Designing a nanobody against a Spiribacter AIG2-like protein

The target is a gamma-glutamylcyclotransferase AIG2-like domain-containing protein from Spiribacter, and the sequence used may be just one domain of it.

Target sequence: MKRIFVYGLLRPGFEGAGLLGDARPLGAATTSGLLYDLGGYPGLVPGAGVVHGEICAVDDTRLPALDAFEDYNPADPAGSLYIRTAMTAWLVASGEAIPVQAYRYNRPVPEHAWIPDGDYARYAAGRG

The site spans helices, loops and strands, and it mixes charged side chains with nonpolar ones. The binder is a 120-residue nanobody with three variable loops, CDR1 to CDR3, on a supporting framework.

Starting sequence: QVQLQESGGGLVQPGGSLRLSCAASGSTSNFLSMGWYRQTPGNQRELVATITSYGMIAYADSLKGRFTISRENAENTVYLQMNSLKPEDTAIYYCKYRRQRGGIYVVAYWGQGTQVTVSS

Modelled complex:
């Protein structure tokens, strides 16, 4: 089992949610970082900000499909668009710190595309 | 830039099969992935299957081995073989093509959609 922090297209109600299938939700969470709009999908990069999402517990057998959807090639991390990276997330309900993995964006970001409140679901709803 | 030509949709009885195809043409360099998505009225477009430029494949969990995506690299074409079709598979199926532009941006292109209807 791995704990995945999802902040974009893997979140409930977005196009990749079906890849998580029967994954066990742990709940709403935040992590440290900055969120950018990359043209219909978000990117999480390091930085002094807060990013909103959810934590899901997934069977390790699902990771190859999640990696494929997020354009993470484990055989070539440096060439990948995203890298599945260990980080800490905090459950909103309890404040508990959870070791998670998340797909961090591995390209330069357009400075003007910053999402200030770090919440892609809210951001996408306002643009819909 | 990239044009997508989808085909293979139609009306089929439960238990039947269909094979969708999607051919990409135009500015197809720096290919990342191609895939199939489906949408029912009042719902968001959801992933069915995707295949990366290096051959990794993802399927939505609900398909449970009934659908197979494949890619013909020389033709920039993906196929979706849909077997054991059920009424809940009724949807508009869209092809999505993703490529990198300018070394920074990912651009997605969508087909116009092809209707799949599973009804007795």
């Amino acid at each position: 089992m791995k704990r995945i922090f999802v902040y974009g297209l893997l979140r409930p109600g977005f196009e990749g949610a079906g890849l998580l299938g029967d994954a066990r939700p742990l709940g709403a969470a935040t992590t440290s970082g900055l969120l950018y709009d990359l043209g219909g999908y978000p990117g999480l990069v390091p930085g002094a900000g807060v990013v909103h999402g959810e934590i899901c517990a997934v069977d390790d057998t699902r990771l190859p499909a999640l990696d494929a959807f997020e354009d993470y090639n484990p055989a070539d991390p440096a060439g990948s668009l995203y890298i599945r990276t260990a980080m800490t997330a905090w459950l909103v309900a309890s404040g508990e710190a959870i070791p998670v993995q998340a797909y961090r964006y591995n390209r330069p970001v357009p400075e003007h595309a910053w999402i200030p409140d770090g919440d892609y679901a809210r951001y996408a709803a306002g643009r819909g | 830039q990239v044009q997508l030509q989808e085909s293979g949709g139609g009306l089929v009885q439960p238990g039947g099969s269909l094979r969708l195809s999607c051919a990409a043409s135009g500015s197809t360099s720096n290919f990342l992935s191609m895939g199939w998505y489906r949408q029912t009225p009042g719902n968001q477009r959801e992933l069915v299957a995707t295949i990366t430029s290096y051959g990794m494949i993802a399927y939505a969990d609900s398909l449970k081995g009934r659908f197979t995506i494949s890619r013909e690299n020389a033709e920039n074409t993906v196929y979706l073989q849909m077997n054991s079709l059920k009424p809940e598979d009724t949807a508009i199926y869209y092809c999505k093509y993703r490529r990198q532009r300018g070394g920074i941006y990912v651009v997605a292109y969508w087909g116009q959609g092809t209707q799949v209807t599973v009804s007795s």

All structures and outcomes here are computed rather than measured, so read every change in binding as a prediction. Each variant is built on and compared with the reference, the best design so far. Residues are numbered sequentially along each chain, not by an antibody scheme, and all mutations are in the binder.

1. What does Ile104Gly do in CDR3? Prediction: Binding is about unchanged, and the starting design remains the reference. Binder Ile104 hydrogen-bonds through its backbone to target Tyr105, whereas glycine only grazes target Leu81, Tyr105 and Arg107. Neither that bond nor the branched side chain seems essential.

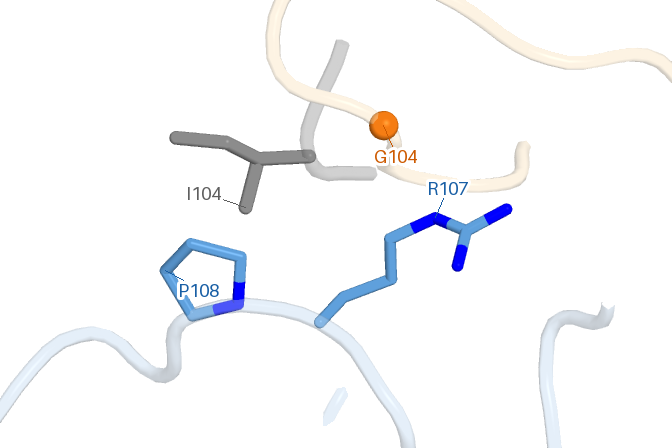
Ile104Gly near target Arg107 and Pro108, with the old side chain in gray, the new residue in orange and the target in blue. In every panel, a dashed line is a polar contact in that particular model; only those that persist from model to model count as bonds in the text.

2. How does Ala108Asp, further along CDR3, fare? Prediction: Modeled affinity increases, and this variant becomes the reference. Alanine has no consistent target contact, and aspartate only brushes target Tyr41. Elsewhere, binder Tyr54 and Gln100 gain hydrogen bonds to the target's Asn73 backbone and Arg107, respectively, while binder Tyr37 and Lys96 lose polar links to target Glu15. The benefit may therefore be indirect.

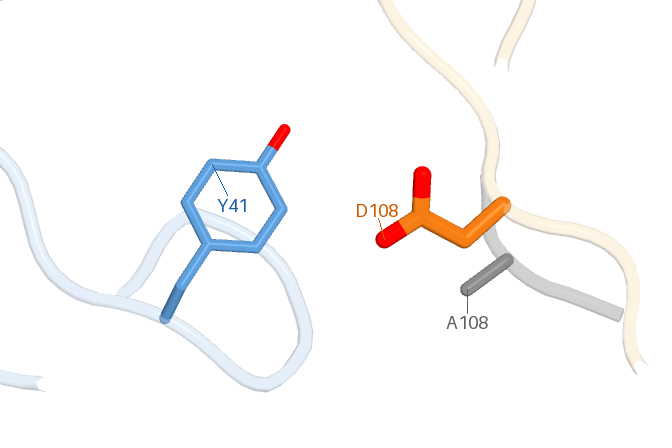
Ala108Asp beside target Tyr41.

3. What follows from Leu32Tyr in CDR1? Prediction: Computed binding is stronger, so Tyr32 joins Asp108 in the reference. Leucine hardly reaches target Asp71. Tyrosine lies against target Asp71, Ser80 and Leu81 and hydrogen-bonds to the target's Gly79 backbone and Arg107. A ring tipped with a hydroxyl plausibly suits this patch, which offers both a packing surface and polar partners.

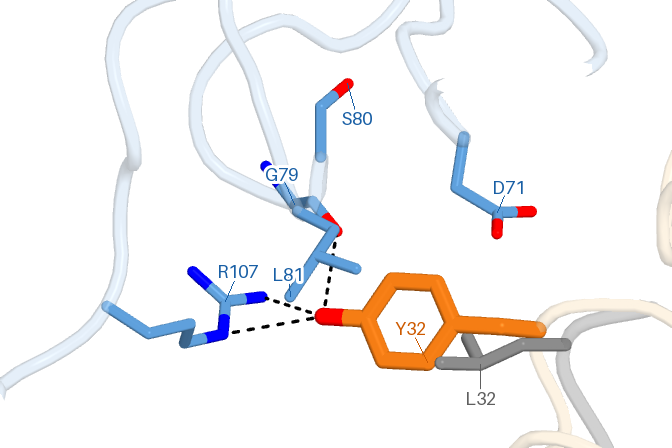
Leu32Tyr among target Asp71, Gly79, Ser80, Leu81 and Arg107.

4. What happens with Tyr32Trp + Ala58Lys? Prediction: Expected affinity decreases sharply, and the reference stands. The variant cannot be placed reliably on the target, so its contacts are unknown. Tryptophan is bulkier than tyrosine and lacks its hydroxyl, while lysine puts a long, charged chain where binder Ala58, in CDR2, rests on target Ala65. Either could be responsible.

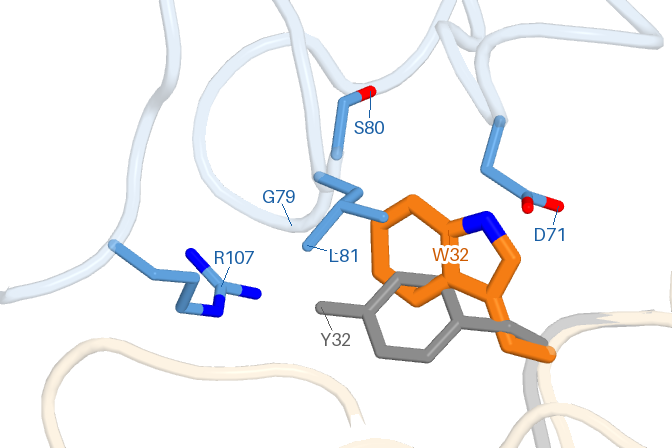
Tyr32Trp laid onto the reference pose, near target Asp71, Gly79, Leu81 and Arg107.

5. How does Tyr32Val + Ala58Ser compare? Prediction: It is far inferior by the score and is set aside. Again no dependable binding arrangement emerges. Valine is probably too short to reach target Gly79, and serine adds polarity opposite target Ala65, but the two effects cannot be separated.

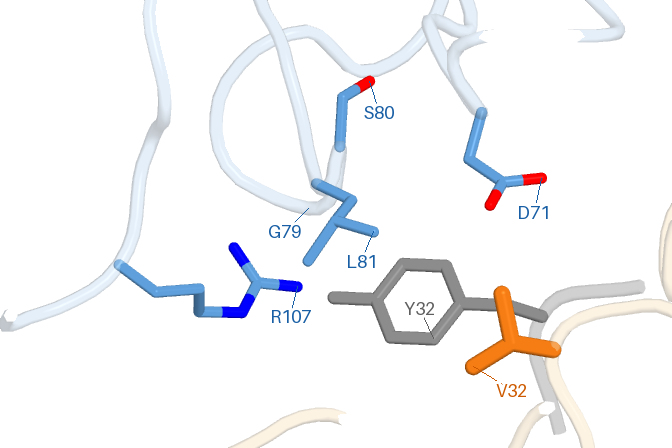
Tyr32Val with target Asp71, Gly79, Leu81 and Arg107.

6. What is the effect of Tyr54Asp in CDR2? Prediction: Modeled binding is much weaker, so tyrosine stays. In the reference it rests against target Asn73 and hydrogen-bonds to the backbones of target Tyr72 and Asn73. The variant has no trustworthy pose, so repulsion between the new carboxylate and nearby target Asp71 is only a possible explanation.

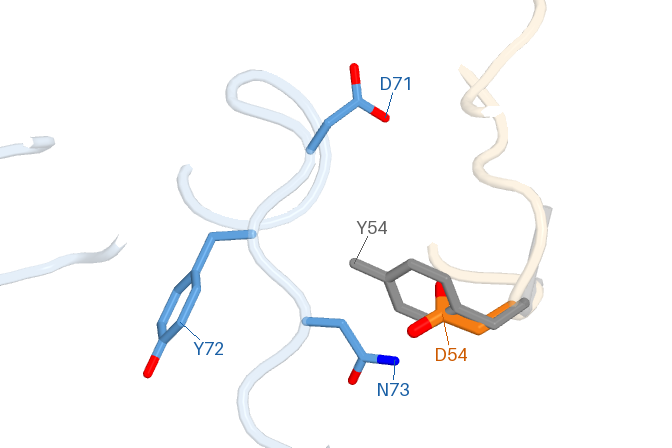
Tyr54Asp laid onto the reference pose, beside target Asp71, Tyr72 and Asn73.

7. What comes of Ser33Thr in CDR1? Prediction: Computed affinity decreases greatly, and serine is retained. Both side chains hydrogen-bond to target Asp71, but with threonine, neighboring binder Tyr32 loses its packing against target Asp71 and Ser80 and its bond to target Gly79. The extra methyl group may displace the loop, at a cost that new contacts elsewhere do not repay.

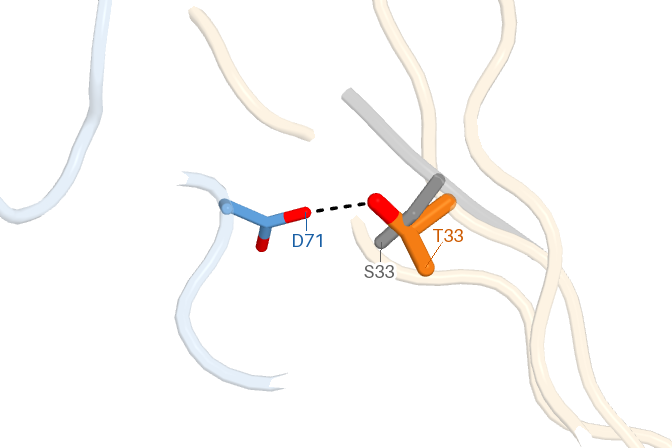
Ser33Thr next to target Asp71.

8. How does Tyr32Arg turn out? Prediction: The variant is about level by the score, and the reference keeps tyrosine. Arginine gives up the ring's packing but preserves the hydrogen bond to the target's Gly79 backbone and forms a salt bridge with target Asp71. That attraction may offset both the lost packing and the like charge of nearby target Arg107.

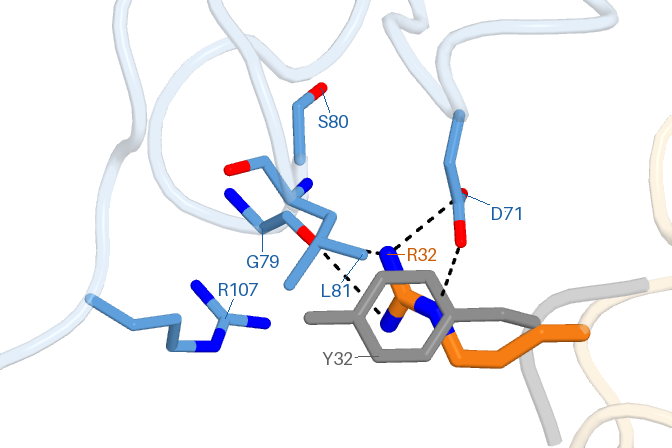
Tyr32Arg among target Asp71, Gly79, Leu81 and Arg107.

9. What does Tyr54Ser + Ile57Phe do in CDR2? Prediction: Expected affinity hardly changes, and neither mutation is kept. Serine only skims target Asn73, without tyrosine's hydrogen bonds, and binder position 57 stays at the fringe of the interface. Binder Met56 shifts from target Pro64 to target Asp67 and Ala68, which may compensate.

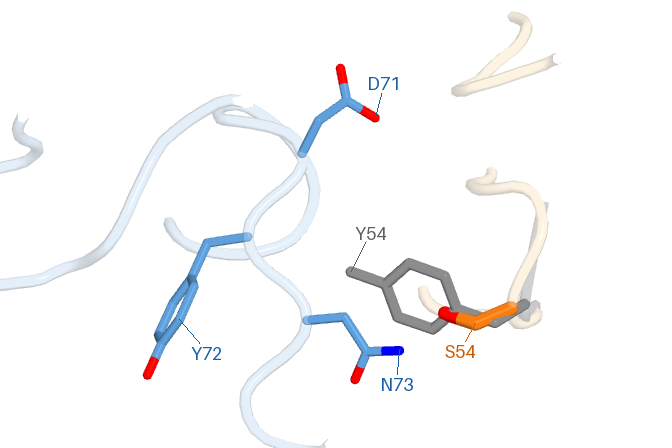
Tyr54Ser beside target Asp71, Tyr72 and Asn73.

10. What about Tyr32Asn + Tyr54Ser? Prediction: Computed binding is far weaker, leaving the reference in place. Asparagine hydrogen-bonds to target Asp71 but lacks tyrosine's contacts with target Gly79, Ser80, Leu81 and Arg107, and serine again grazes target Asn73. Binder Ser33 and Arg98 also lose their bonds to target Asp71. Since variant 9 tolerates Ser54, position 32 is the likelier cause, though this pair does not isolate it.

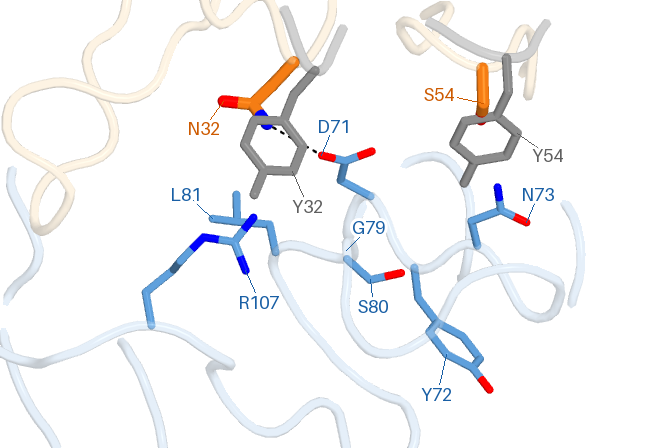
Tyr32Asn + Tyr54Ser with target Asp71, Asn73, Gly79, Leu81 and Arg107.

11. What results from Gly102Asp + Ile104Gly in CDR3? Prediction: The variant is superior by the score, and both mutations enter the reference. Binder position 102 has no lasting target contact before or after, and Gly104 trades isoleucine's packing against target Pro108 for a light touch. Binder Tyr105 now lies against that proline, binder Gln100 hydrogen-bonds to target Arg107, and framework Arg45 forms a salt bridge with target Glu15, although binder Val106 loses its backbone bond to target Tyr41. The loop may settle differently. Ile104Gly alone is neutral in the starting design, but neither mutation is isolated in this background.

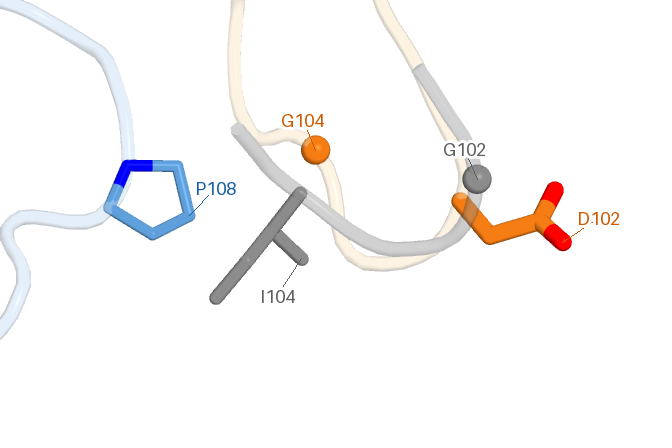
Gly102Asp + Ile104Gly shown with target Pro108.

12. How does Arg98Lys in CDR3 perform? Prediction: Modeled affinity decreases, so arginine remains. Lysine keeps the salt bridge with target Asp71 but exchanges packing against target Leu81 for contacts with target Tyr41 and the Phe69 backbone. Binder Tyr32 meanwhile loses its hold on target Gly79 and Ser80. Charge alone seems insufficient, and arginine's broad, flat tip may help organize this patch.

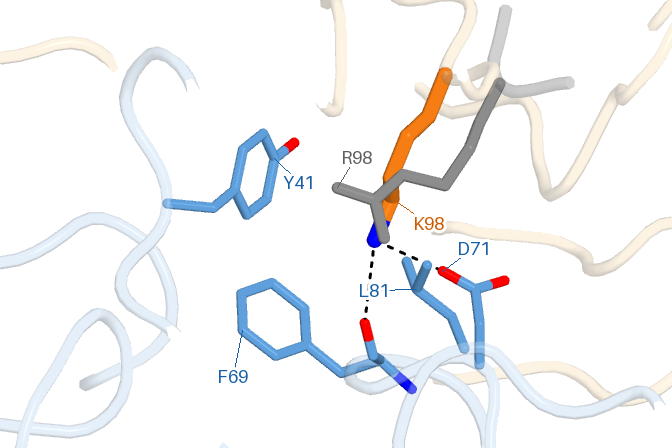
Arg98Lys among target Tyr41, Phe69, Asp71 and Leu81.

13. What does Tyr32Asn do by itself? Prediction: Expected binding is much weaker, and the mutation is dropped. Tyrosine's packing and hydrogen bonds give way to a glancing contact with target Asp71, and binder Ser33 loses its bond to that aspartate. Asparagine is polar but apparently too short to reach target Gly79 as tyrosine and arginine do.

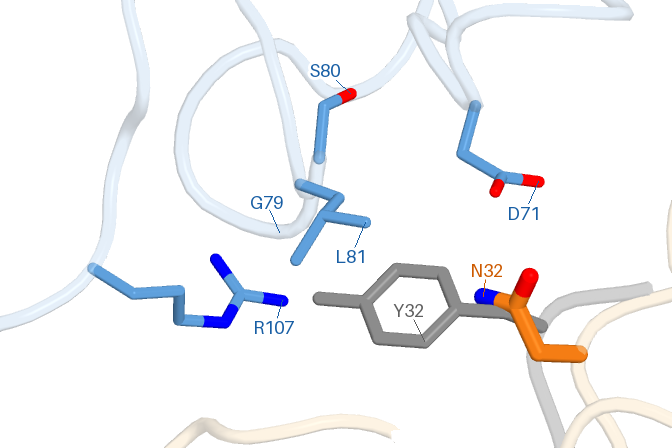
Tyr32Asn near target Asp71, Gly79, Leu81 and Arg107.

14. What changes with Tyr54Asn? Prediction: Computed affinity is about the same, and the reference is unchanged. Asparagine hydrogen-bonds to target Asn73 in place of tyrosine's packing and backbone bonds, while binder Met56 moves from target Pro64 to Ala68. The ring thus looks dispensable. As asparagine and aspartate are similar in size, charge is the likely problem in variant 6.

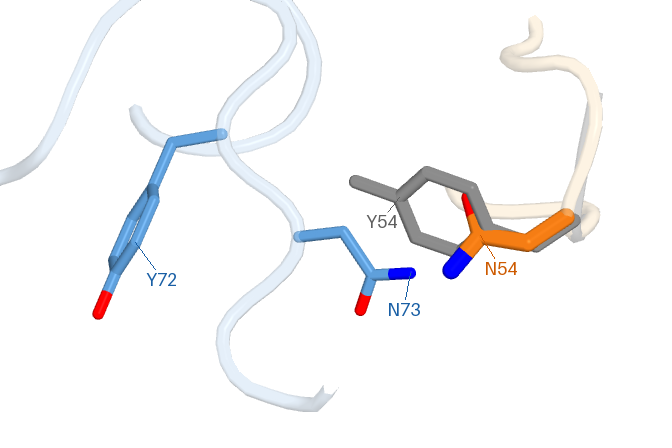
Tyr54Asn beside target Tyr72 and Asn73.

15. Where does Tyr32Asn + Gly104Val rank? Prediction: It is far inferior by the score and is not carried forward. Valine makes more contact than glycine, packing against target Pro108 and bonding through its backbone to target Tyr105. Asparagine, however, retains only tyrosine's packing against target Leu81. Variant 13 suggests that Tyr32Asn is enough to explain the drop.

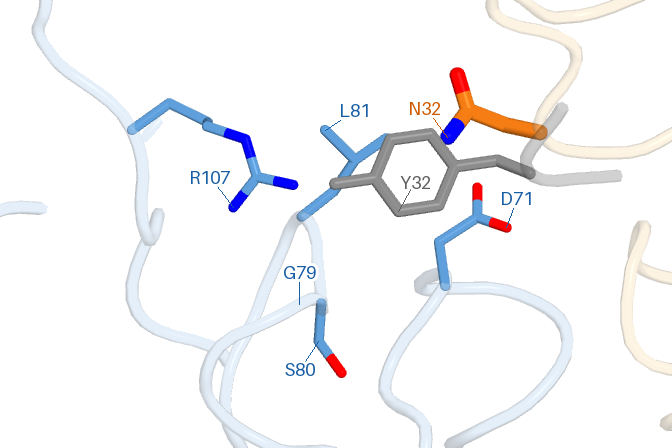
Tyr32Asn with target Asp71, Gly79, Ser80, Leu81 and Arg107.

16. What is the outcome of Tyr32Thr? Prediction: Modeled affinity decreases steeply, and tyrosine stays. Threonine scarcely meets target Asp71 and makes none of tyrosine's hydrogen bonds, and binder Ser33 again lets go of that aspartate. A hydroxyl so close to the backbone probably cannot replace one at the end of a ring.

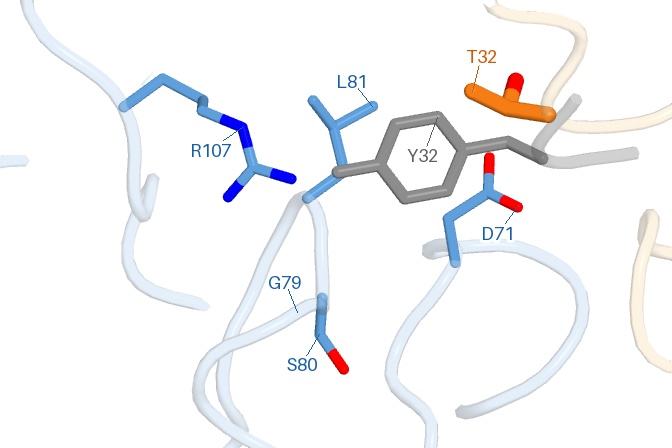
Tyr32Thr near target Asp71, Gly79, Leu81 and Arg107.

17. How does Tyr105Leu + Val106Leu in CDR3 fare? Prediction: Computed binding is far weaker, so the reference holds. Binder position 105 loses its packing against target Pro108 and Pro110 and merely brushes the target's own Tyr105. Binder Leu106 keeps contact with target Leu81 and gains a backbone bond to target Tyr41, but no longer rests on target Arg107. Binder Tyr32 and Ser33 lose contacts too. Aromatic rings pack well against proline, so the missing ring may matter, but neither mutation is tested alone.

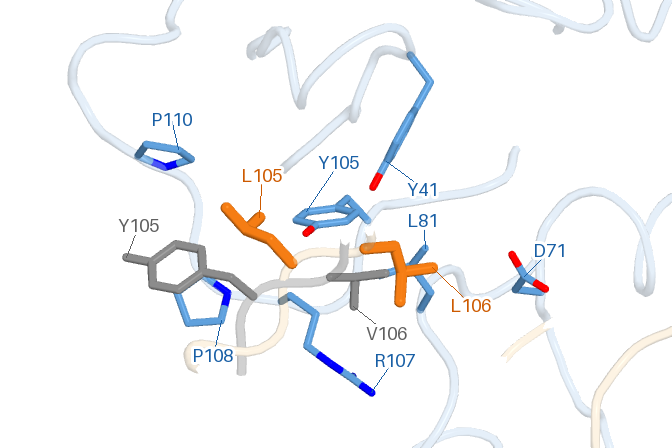
Tyr105Leu + Val106Leu among target Tyr41, Leu81, Tyr105, Arg107, Pro108 and Pro110.

18. What does Tyr32Asn + Tyr54Ser do now that the reference carries Asp102 and Gly104? Prediction: Expected affinity again decreases greatly, and the pair is discarded. As in variant 10, the two tyrosines' contacts shrink to a hydrogen bond with target Asp71 and a light touch on target Asn73. Framework Arg45 and Leu47 also lose their bonds to target Glu15. The altered CDR3 does not appear to compensate.

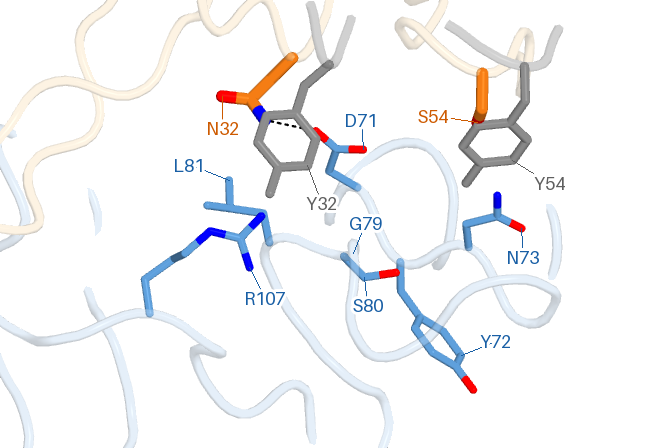
Tyr32Asn + Tyr54Ser near target Asp71, Asn73, Gly79, Leu81 and Arg107.

The best design overall is variant 11, which carries Leu32Tyr + Gly102Asp + Ile104Gly + Ala108Asp. Its predicted binding is far stronger than that of the starting design, and its interface is modeled with confidence.

Final sequence: QVQLQESGGGLVQPGGSLRLSCAASGSTSNFYSMGWYRQTPGNQRELVATITSYGMIAYADSLKGRFTISRENAENTVYLQMNSLKPEDTAIYYCKYRRQRDGGYVVDYWGQGTQVTVSS

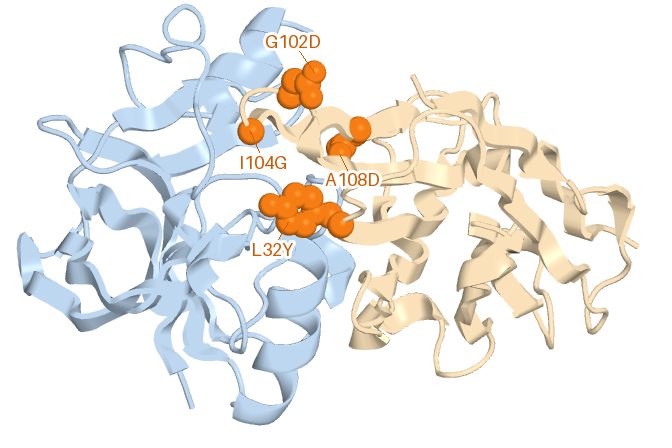
The whole final complex, with the target in pale blue, the binder in pale orange and side chains that differ from the start as orange spheres.

What does this target want from a binder? The predictions favor a close fit around target Asp71, supplied by binder positions 32, 33 and 98. Position 32 does best with a long side chain that can hydrogen-bond to the target's Gly79 backbone: tyrosine, or about equally arginine. Serine is preferred to threonine at 33, and arginine to lysine at 98, even though each substitute keeps its own bond to target Asp71.

In CDR3, the predictions favor keeping binder Tyr105 against target Pro108 and Pro110 together with binder Val106 against target Leu81 and Arg107. They also favor binder Asp108 and the pair Asp102 and Gly104, which make little direct contact. Binder position 54 accepts uncharged polar residues: tyrosine, asparagine or, alongside Phe57, serine. The modeled interface also uses framework Leu47 against target Leu19 and Phe69, Arg45 with target Glu15, and Asp61 with target Arg62, though no variant tests these.

The predictions argue against short polar side chains at binder position 32, aspartate at 54, and the double leucine replacement at 105 and 106. Binder Ala58 is changed only together with position 32, so its own tolerance remains unknown.